Engineer: The target is a DUF1801 domain-containing protein from Lacisediminihabitans, possibly just one domain of it.

Target sequence: MGEQFATVDEYIASFPTEVRPVLERVRGELRGAAPDSIETISYGMPTIVLDGRRLAYFAGWKRHVALYAVPTMRVELERQLAPYRGDKGTLSFPYSEPVPYGLIRRVADDLVRLRQRISG

Starting antibody Fv: VH: QVQLQESGPGLVKPSETLSLTCTVSGGSSSSSLIIYGWIRQPPGKGLEWIGSILDTIFREYNPSLKSRVTISVDTSKNQFSLKMNSMTAADTAVYYCARYPLLLDLVLNSDDEDDKLYWGQGTLVTVSS VL: QSALTQPPSVSGAPGQRVAISCTGSSAHIGRGFEVHWYQQLPRTAPKLLIYGNDQRASGVPDRFSGSQSGTSASLVITGLQPEDEADYFCQSEDLKLNAEVFGTGTKVTVL

Predicted structure:
Amino acid sequence: MGEQFATVDEYIASFPTEVRPVLERVRGELRGAAPDSIETISYGMPTIVLDGRRLAYFAGWKRHVALYAVPTMRVELERQLAPYRGDKGTLSFPYSEPVPYGLIRRVADDLVRLRQRISG
Amino acid sequence: QVQLQESGPGLVKPSETLSLTCTVSGGSSSSSLIIYGWIRQPPGKGLEWIGSILDTIFREYNPSLKSRVTISVDTSKNQFSLKMNSMTAADTAVYYCARYPLLLDLVLNSDDEDDKLYWGQGTLVTVSS
Amino acid sequence: QSALTQPPSVSGAPGQRVAISCTGSSAHIGRGFEVHWYQQLPRTAPKLLIYGNDQRASGVPDRFSGSQSGTSASLVITGLQPEDEADYFCQSEDLKLNAEVFGTGTKVTVL
Repeated sequence: MGEQFATVDEYIASFPTEVRPVLERVRGELRGAAPDSIETISYGMPTIVLDGRRLAYFAGWKRHVALYAVPTMRVELERQLAPYRGDKGTLSFPYSEPVPYGLIRRVADDLVRLRQRISG
Repeated sequence: QVQLQESGPGLVKPSETLSLTCTVSGGSSSSSLIIYGWIRQPPGKGLEWIGSILDTIFREYNPSLKSRVTISVDTSKNQFSLKMNSMTAADTAVYYCARYPLLLDLVLNSDDEDDKLYWGQGTLVTVSS
Repeated sequence: QSALTQPPSVSGAPGQRVAISCTGSSAHIGRGFEVHWYQQLPRTAPKLLIYGNDQRASGVPDRFSGSQSGTSASLVITGLQPEDEADYFCQSEDLKLNAEVFGTGTKVTVL
């Protein structure tokens, strides 16, 4: 976490070979929900930016990948997220279990909808 | 309700290190990760962001200052701190601390006081022999 | 050292409309531009007025409104009141540098 990376590609490349596909797939689901988005590094983490607003942050850790800044979602979706919820809007997905990329995509889709509601 | 208060010396000699602490009261819980930041304003001039820390680990600094700035958080004391090395007369300013959620625009629709943006009152730091 | 550019001052009589521009660049802001606006009364800390381009903070009167287009944002005060005399700052981010950036500041004078 102390290292600074200029790009998401560099960030992912800094991880062990077996972790990189997980990070690339998470990246792909977030970008897929927001095809007009751009990527940056913010607070040392890959950050997806849509229309000048930060949509999502993700980070790789030794044993899991996390999404940050995920507000409480609609009741149906939140029930499915419950096993992965940490504090303060964090979702954590252990590498030791199948990462639920479809669920991550649904979160990303709803984050986009939240941005559309605010943007008026 | 959250309140922030800066504390530290009002006078620093050139070349010495500034140390400021911001004490946060009232903020017990939040639905989002919190950014703790430092901003300064030279007398009669505009605002300059110094740096911020997300949670206790992730830091961002103003590129023009980052070689001499460190921000840290002590969660056990509800405090965060600024250290700025090698102070000069150009660093004379009012220093503000601030606290706000990571995605301000999403959480300010909430009635939760812990999810709002707060500034301290500011403290004047003069750099003089 | 890029900053968000604002006019140094604007003025209006009570009841009038004033507008404050805040201009950045796509290299520093990306394709969209989330802007916050602060009001600063003399010798006080800035107070959040508008966030997320156009959302009023709690307790801010309807006569304050914000908008954004491209790399430019605007704060509009309608029905100008004497207590609106203050300094106003926009704030956004430089996405290339990962830095928070404040505007140069605008003094609003009520005539």

Where is the site?

Analyst: It spans an aromatic patch (Y43, Y57, W61, Y68), the loop around K88, and a basic stretch (R53, R54, R115). H: and L: mark the antibody's heavy and light chains, each numbered sequentially; unprefixed residues are the target's. All structures and outcomes here are computed predictions, not measurements.

Engineer: Is H:S30→Y with L:G32→N worth pursuing?

Analyst: Yes, predicted binding is far better, and this becomes the working design. Neither swap explains it directly: H:Y30 makes no lasting contact, and L:N32 only grazes D51 and G52, as glycine did. The gain may come from CDR-H1 resettling, since H:S31 now rests against K88, while H:S32 meets Y68 and hydrogen-bonds to the A69 backbone.

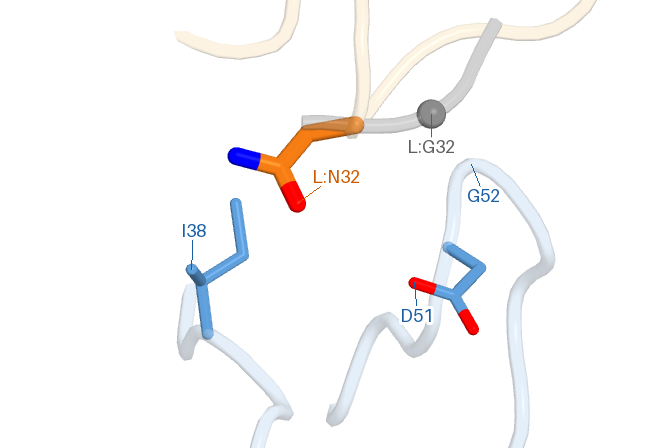
L:G32→N near I38, D51 and G52, with the old side chain gray, the new one orange and target residues blue. In every panel, a dashed line is a polar contact in that particular model; the discussion ignores those that don't recur across predictions.

Engineer: Are H:S32→G and H:F58→L expected to increase affinity?

Analyst: No, a large decrease is expected. The small, polar H:S32 hydrogen-bonds to T90 and the backbones of A69, K88 and G89; glycine loses that hold. In CDR-H2, the H:F58 ring lies against Y43, M45, W61 and Y68, whereas leucine reaches only Y43 and M45. Either loss could matter.

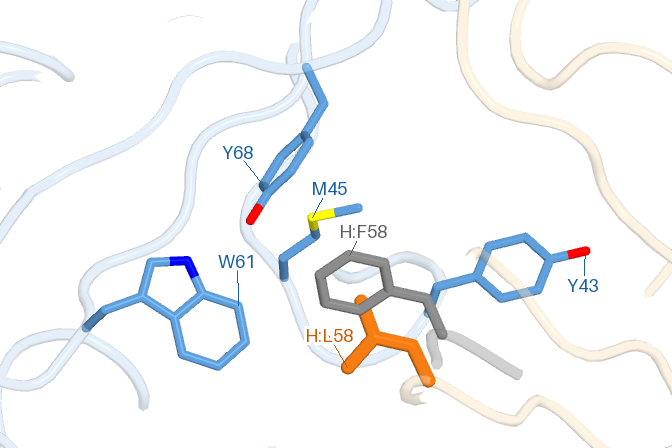
H:F58→L beside Y43, M45, W61 and Y68.

Engineer: Is H:S32→G with L:E93→F harmful or helpful?

Analyst: Harmful, the prediction suggests. The pose shifts, glycine merely brushes D87 and K88, and neighboring H:L33 leaves A69 and P71. In CDR-L3, phenylalanine gives up the glutamate's salt bridge to R54 and hardly reaches S42.

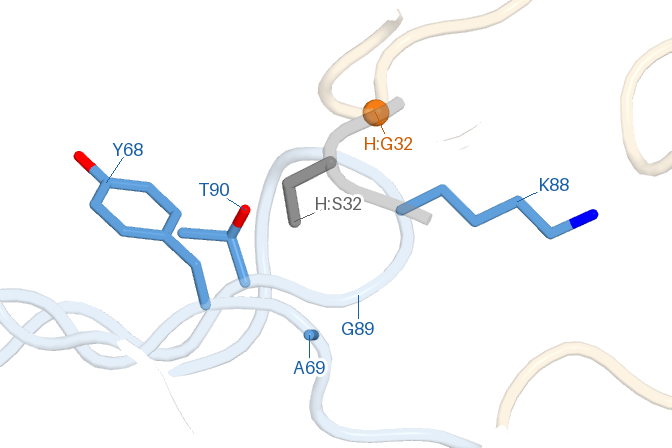
H:S32→G with Y68, A69, K88, G89 and T90.

Engineer: Does H:S32→R with L:N98→G merit a closer look?

Analyst: No, modelled binding is far worse. Arginine, probably too bulky for the serine's niche, only skims P71 and K88. Glycine in CDR-L3 also forfeits L:N98's contact with S42 and its hydrogen bond to the I41 backbone.

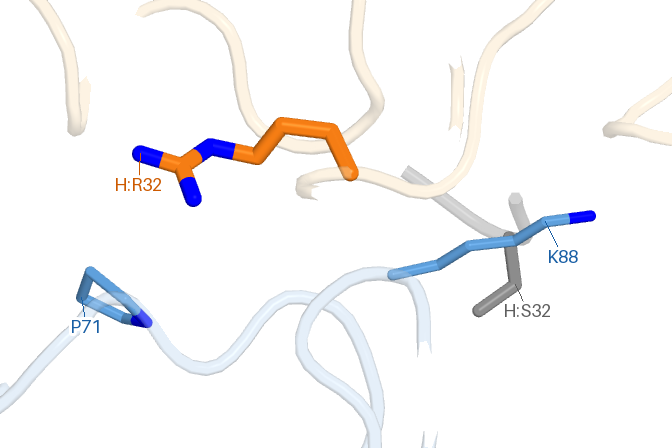
H:S32→R near P71 and K88, with the old binder laid onto the new pose.

Engineer: Should H:L33→Q and H:L102→V raise affinity?

Analyst: No, a decrease is expected. Glutamine gains a hydrogen bond to the G89 backbone but abandons leucine's nonpolar contacts with A69 and P71. In CDR-H3, valine keeps Y57 and A69, so I suspect the glutamine more.

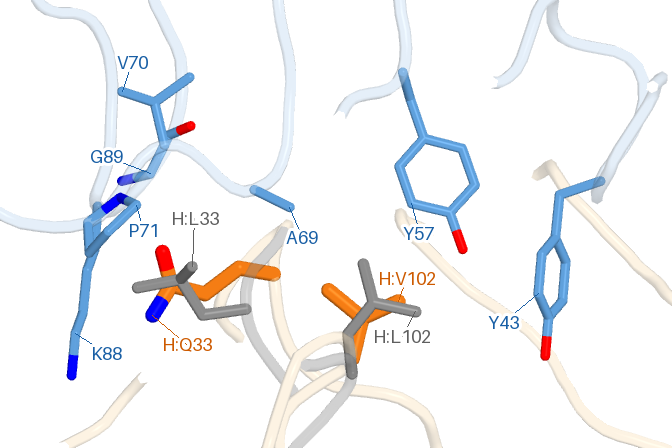
H:L33→Q and H:L102→V among Y43, Y57, A69, V70, P71, K88 and G89.

Engineer: Do L:N32→R and L:E93→F hurt or help?

Analyst: They help, by prediction, and both join the working design. The longer arginine in CDR-L1 reaches D51 and S119, though it sits near the similarly charged R53. L:F93 now lies against R54, replacing the salt bridge with a ring that can suit arginine's flat end. The credit can't be divided.

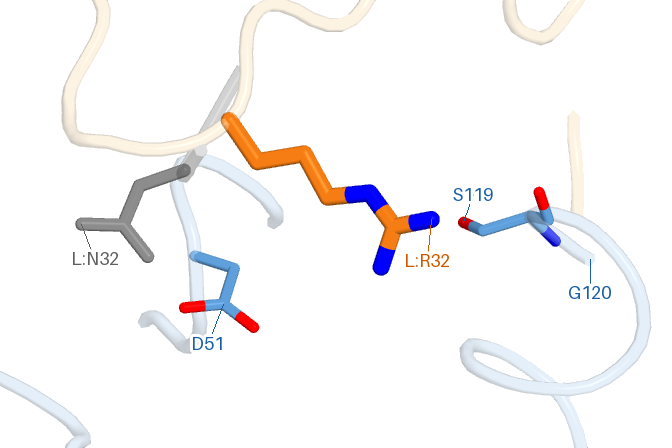
L:N32→R near D51, S119 and G120, with the old binder laid onto the new pose.

Engineer: Is combining H:S32→G, H:F58→L and L:N98→R worthwhile?

Analyst: No, predicted binding is far worse. The pose moves, the serine's hydrogen bonds disappear, and H:L58 retains only Y43. Arginine bonds to the F5 and A6 backbones, in place of the asparagine's bonds to I41 and S42.

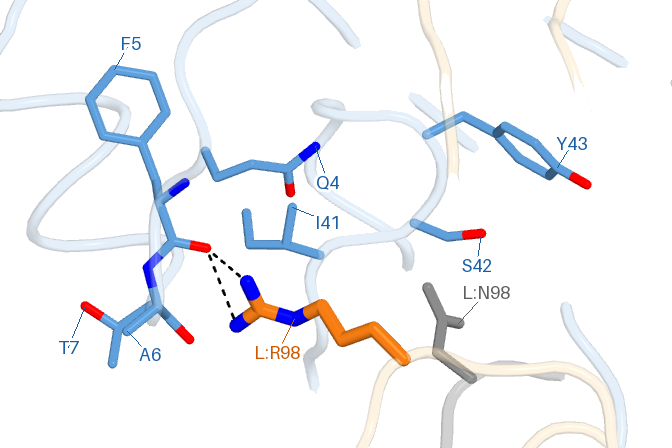
L:N98→R with Q4, F5, A6, T7, I41, S42 and Y43.

Engineer: Would you expect higher affinity from H:E60→Q, H:L106→Y and L:N98→R?

Analyst: No, a large drop is expected. Beforehand, H:E60 bonds to the Y43 backbone, H:L106 rests on L114 and R115, and L:N98 holds I41 and S42. The variant has no reliable placement, so contacts can't explain the drop.

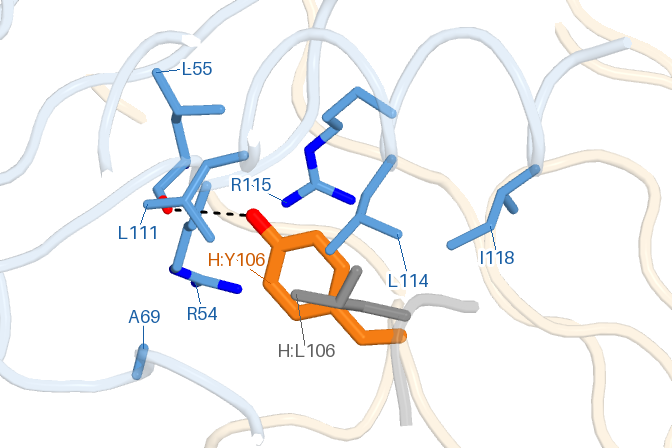
H:L106→Y with R54, L55, A69, L111, L114, R115 and I118.

Engineer: Are H:L102→V, H:L103→S and L:F93→W harmful or helpful together?

Analyst: Helpful, according to the prediction, and the working design takes them all. Tryptophan's larger ring keeps R54 and adds T40 and V49. H:S103 exchanges leucine's contact with R54 for a hydrogen bond to R115, while H:V102 touches A69 instead of Y43, Y57 and R54. Broader packing and the new bond may both contribute.

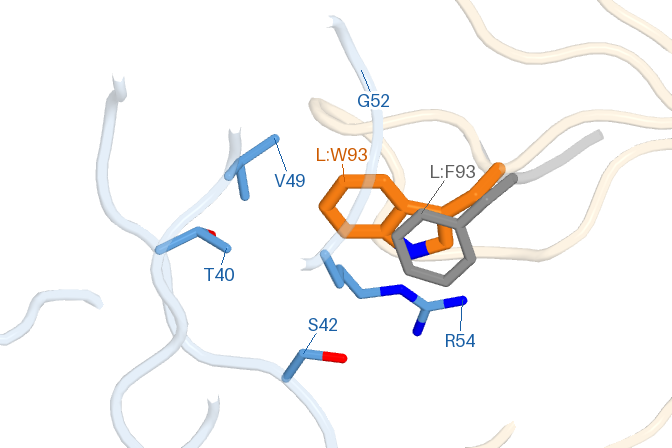
L:F93→W with T40, S42, V49, G52 and R54.

Engineer: Is H:S32→G with H:S103→N worth pursuing?

Analyst: No, computed binding is worse. Glycine bonds through its backbone to A69, D87 and T90, but loses Y68. Asparagine bonds to the L55 backbone instead of R115, and L:W93 slips off T40 and V49.

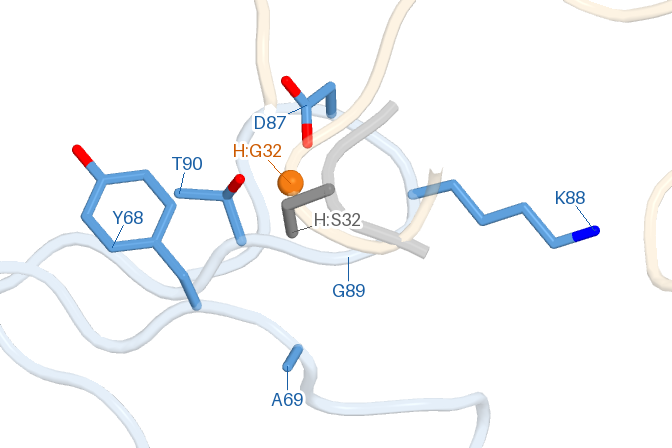
H:S32→G among Y68, A69, D87, K88, G89 and T90.

Engineer: Are H:S103→N and H:L106→Y expected to increase affinity?

Analyst: No, essentially no change is expected, so the working design stays. Asparagine loses the R115 bond, and tyrosine keeps L114 while trading R115 for P71. Unless the effects cancel, these positions seem tolerant, which points toward the glycine in the previous step.

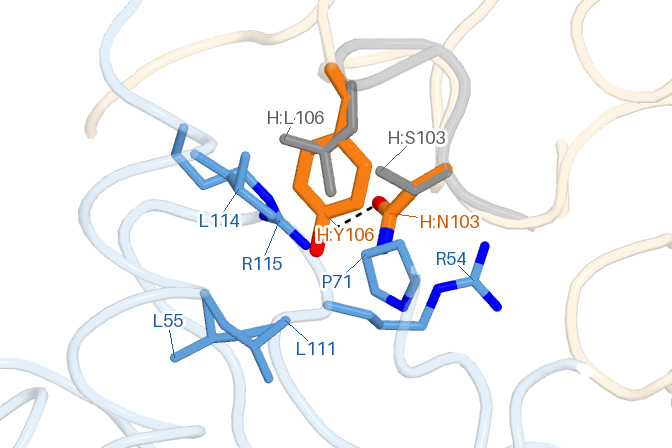
H:L106→Y and H:S103→N with R54, L55, P71, L111, L114 and R115.

Engineer: Do H:S32→G, H:E60→Q and L:W93→F hurt or help?

Analyst: They hurt badly, in the prediction. Glutamine preserves the glutamate's hold on Y43, making the other swaps likelier causes. Glycine bonds backbone to backbone with A69 and K88 but loses Y68, G89 and T90, and the smaller ring keeps only R54.

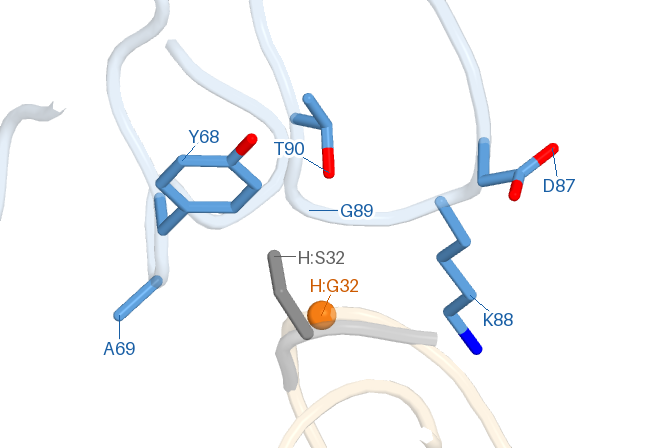
H:S32→G alongside Y68, A69, D87, K88, G89 and T90.

Engineer: Is H:Y30→S with L:F33→M worth taking further?

Analyst: No, modelled binding is far worse. Methionine touches V49, G52, R53 and R54, where phenylalanine only skirted D51 and G52. But the pose shifts, and H:S32 loses Y68 and its bonds to A69 and G89. H:Y30 itself only grazes D87, so it may support the loop's shape, though methionine could also be moving the binder.

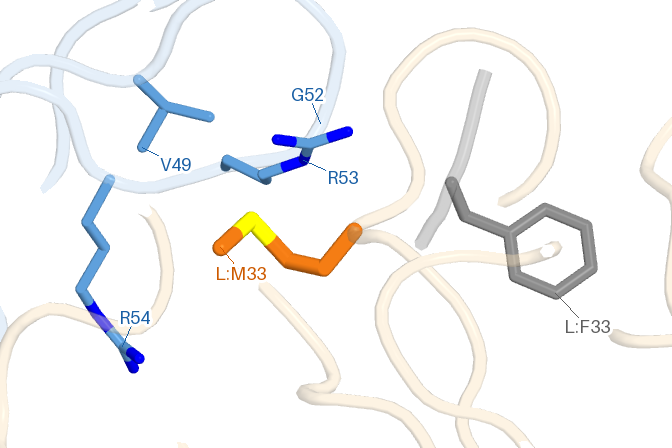
L:F33→M with V49, G52, R53 and R54, with the old binder laid onto the new pose.

Engineer: Should affinity rise with H:F58→L and H:D112→N?

Analyst: No, a large decrease is expected. Neutral asparagine loses the CDR-H3 aspartate's salt bridge to K88. Leucine keeps the same neighbors as phenylalanine here, though it may fill the aromatic patch less well, and H:S52 loses its hydrogen bond to Y43.

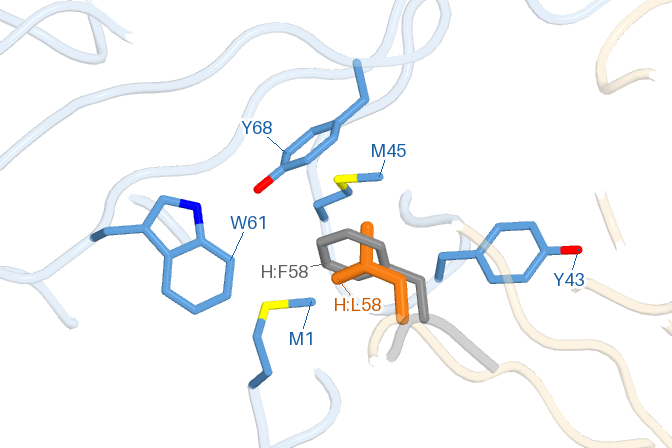
H:F58→L with M1, Y43, M45, W61 and Y68.

Engineer: Is H:D105→W with L:R32→H harmful or helpful?

Analyst: Neither, as predicted binding is about the same, and the working design stays. Tryptophan spreads over R53, L55, L114, R115 and I118, perhaps offsetting the loss of the R53 salt bridge and H:S103's bond to R115. Histidine rests on D51, as arginine did.

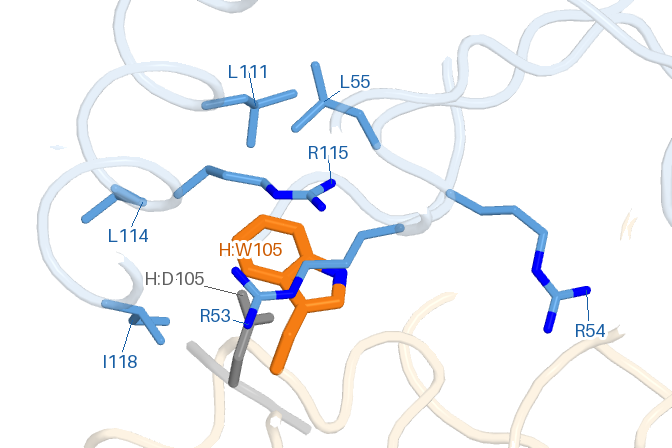
H:D105→W among R53, R54, L55, L111, L114, R115 and I118.

Engineer: Which design comes out best overall?

Analyst: The working design, carrying H:S30→Y, H:L102→V, H:L103→S, L:G32→R and L:E93→W. It is predicted to bind far better than the start, with a confidently modelled interface.

Final sequence: VH: QVQLQESGPGLVKPSETLSLTCTVSGGSSYSSLIIYGWIRQPPGKGLEWIGSILDTIFREYNPSLKSRVTISVDTSKNQFSLKMNSMTAADTAVYYCARYPVSLDLVLNSDDEDDKLYWGQGTLVTVSS VL: QSALTQPPSVSGAPGQRVAISCTGSSAHIGRRFEVHWYQQLPRTAPKLLIYGNDQRASGVPDRFSGSQSGTSASLVITGLQPEDEADYFCQSWDLKLNAEVFGTGTKVTVL

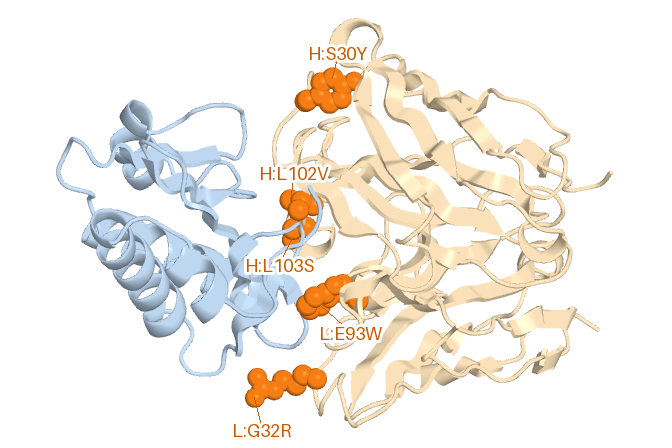
The final complex, with the target pale blue, the binder pale orange and side chains that differ from the start as orange spheres.

Engineer: What does this target want from a binder?

Analyst: Since the swaps came in groups, each preference is an inference. The predictions favor a small hydrogen-bonding serine at H:32 against A69, G89 and T90, with nonpolar H:L33 beside it and H:Y30 retained. They favor aromatic H:F58 in the Y43 and W61 patch, a broad ring at L:93 over T40, V49 and R54, and the short amide of L:N98 at I41 and S42. Acidic side chains such as H:D112 suit K88, while H:103, H:105, H:106 and L:32 appear more flexible.

They disfavor glycine or arginine at H:32 and L:98, leucine at H:58, and added contacts that come at the cost of CDR-H1's hold on the target.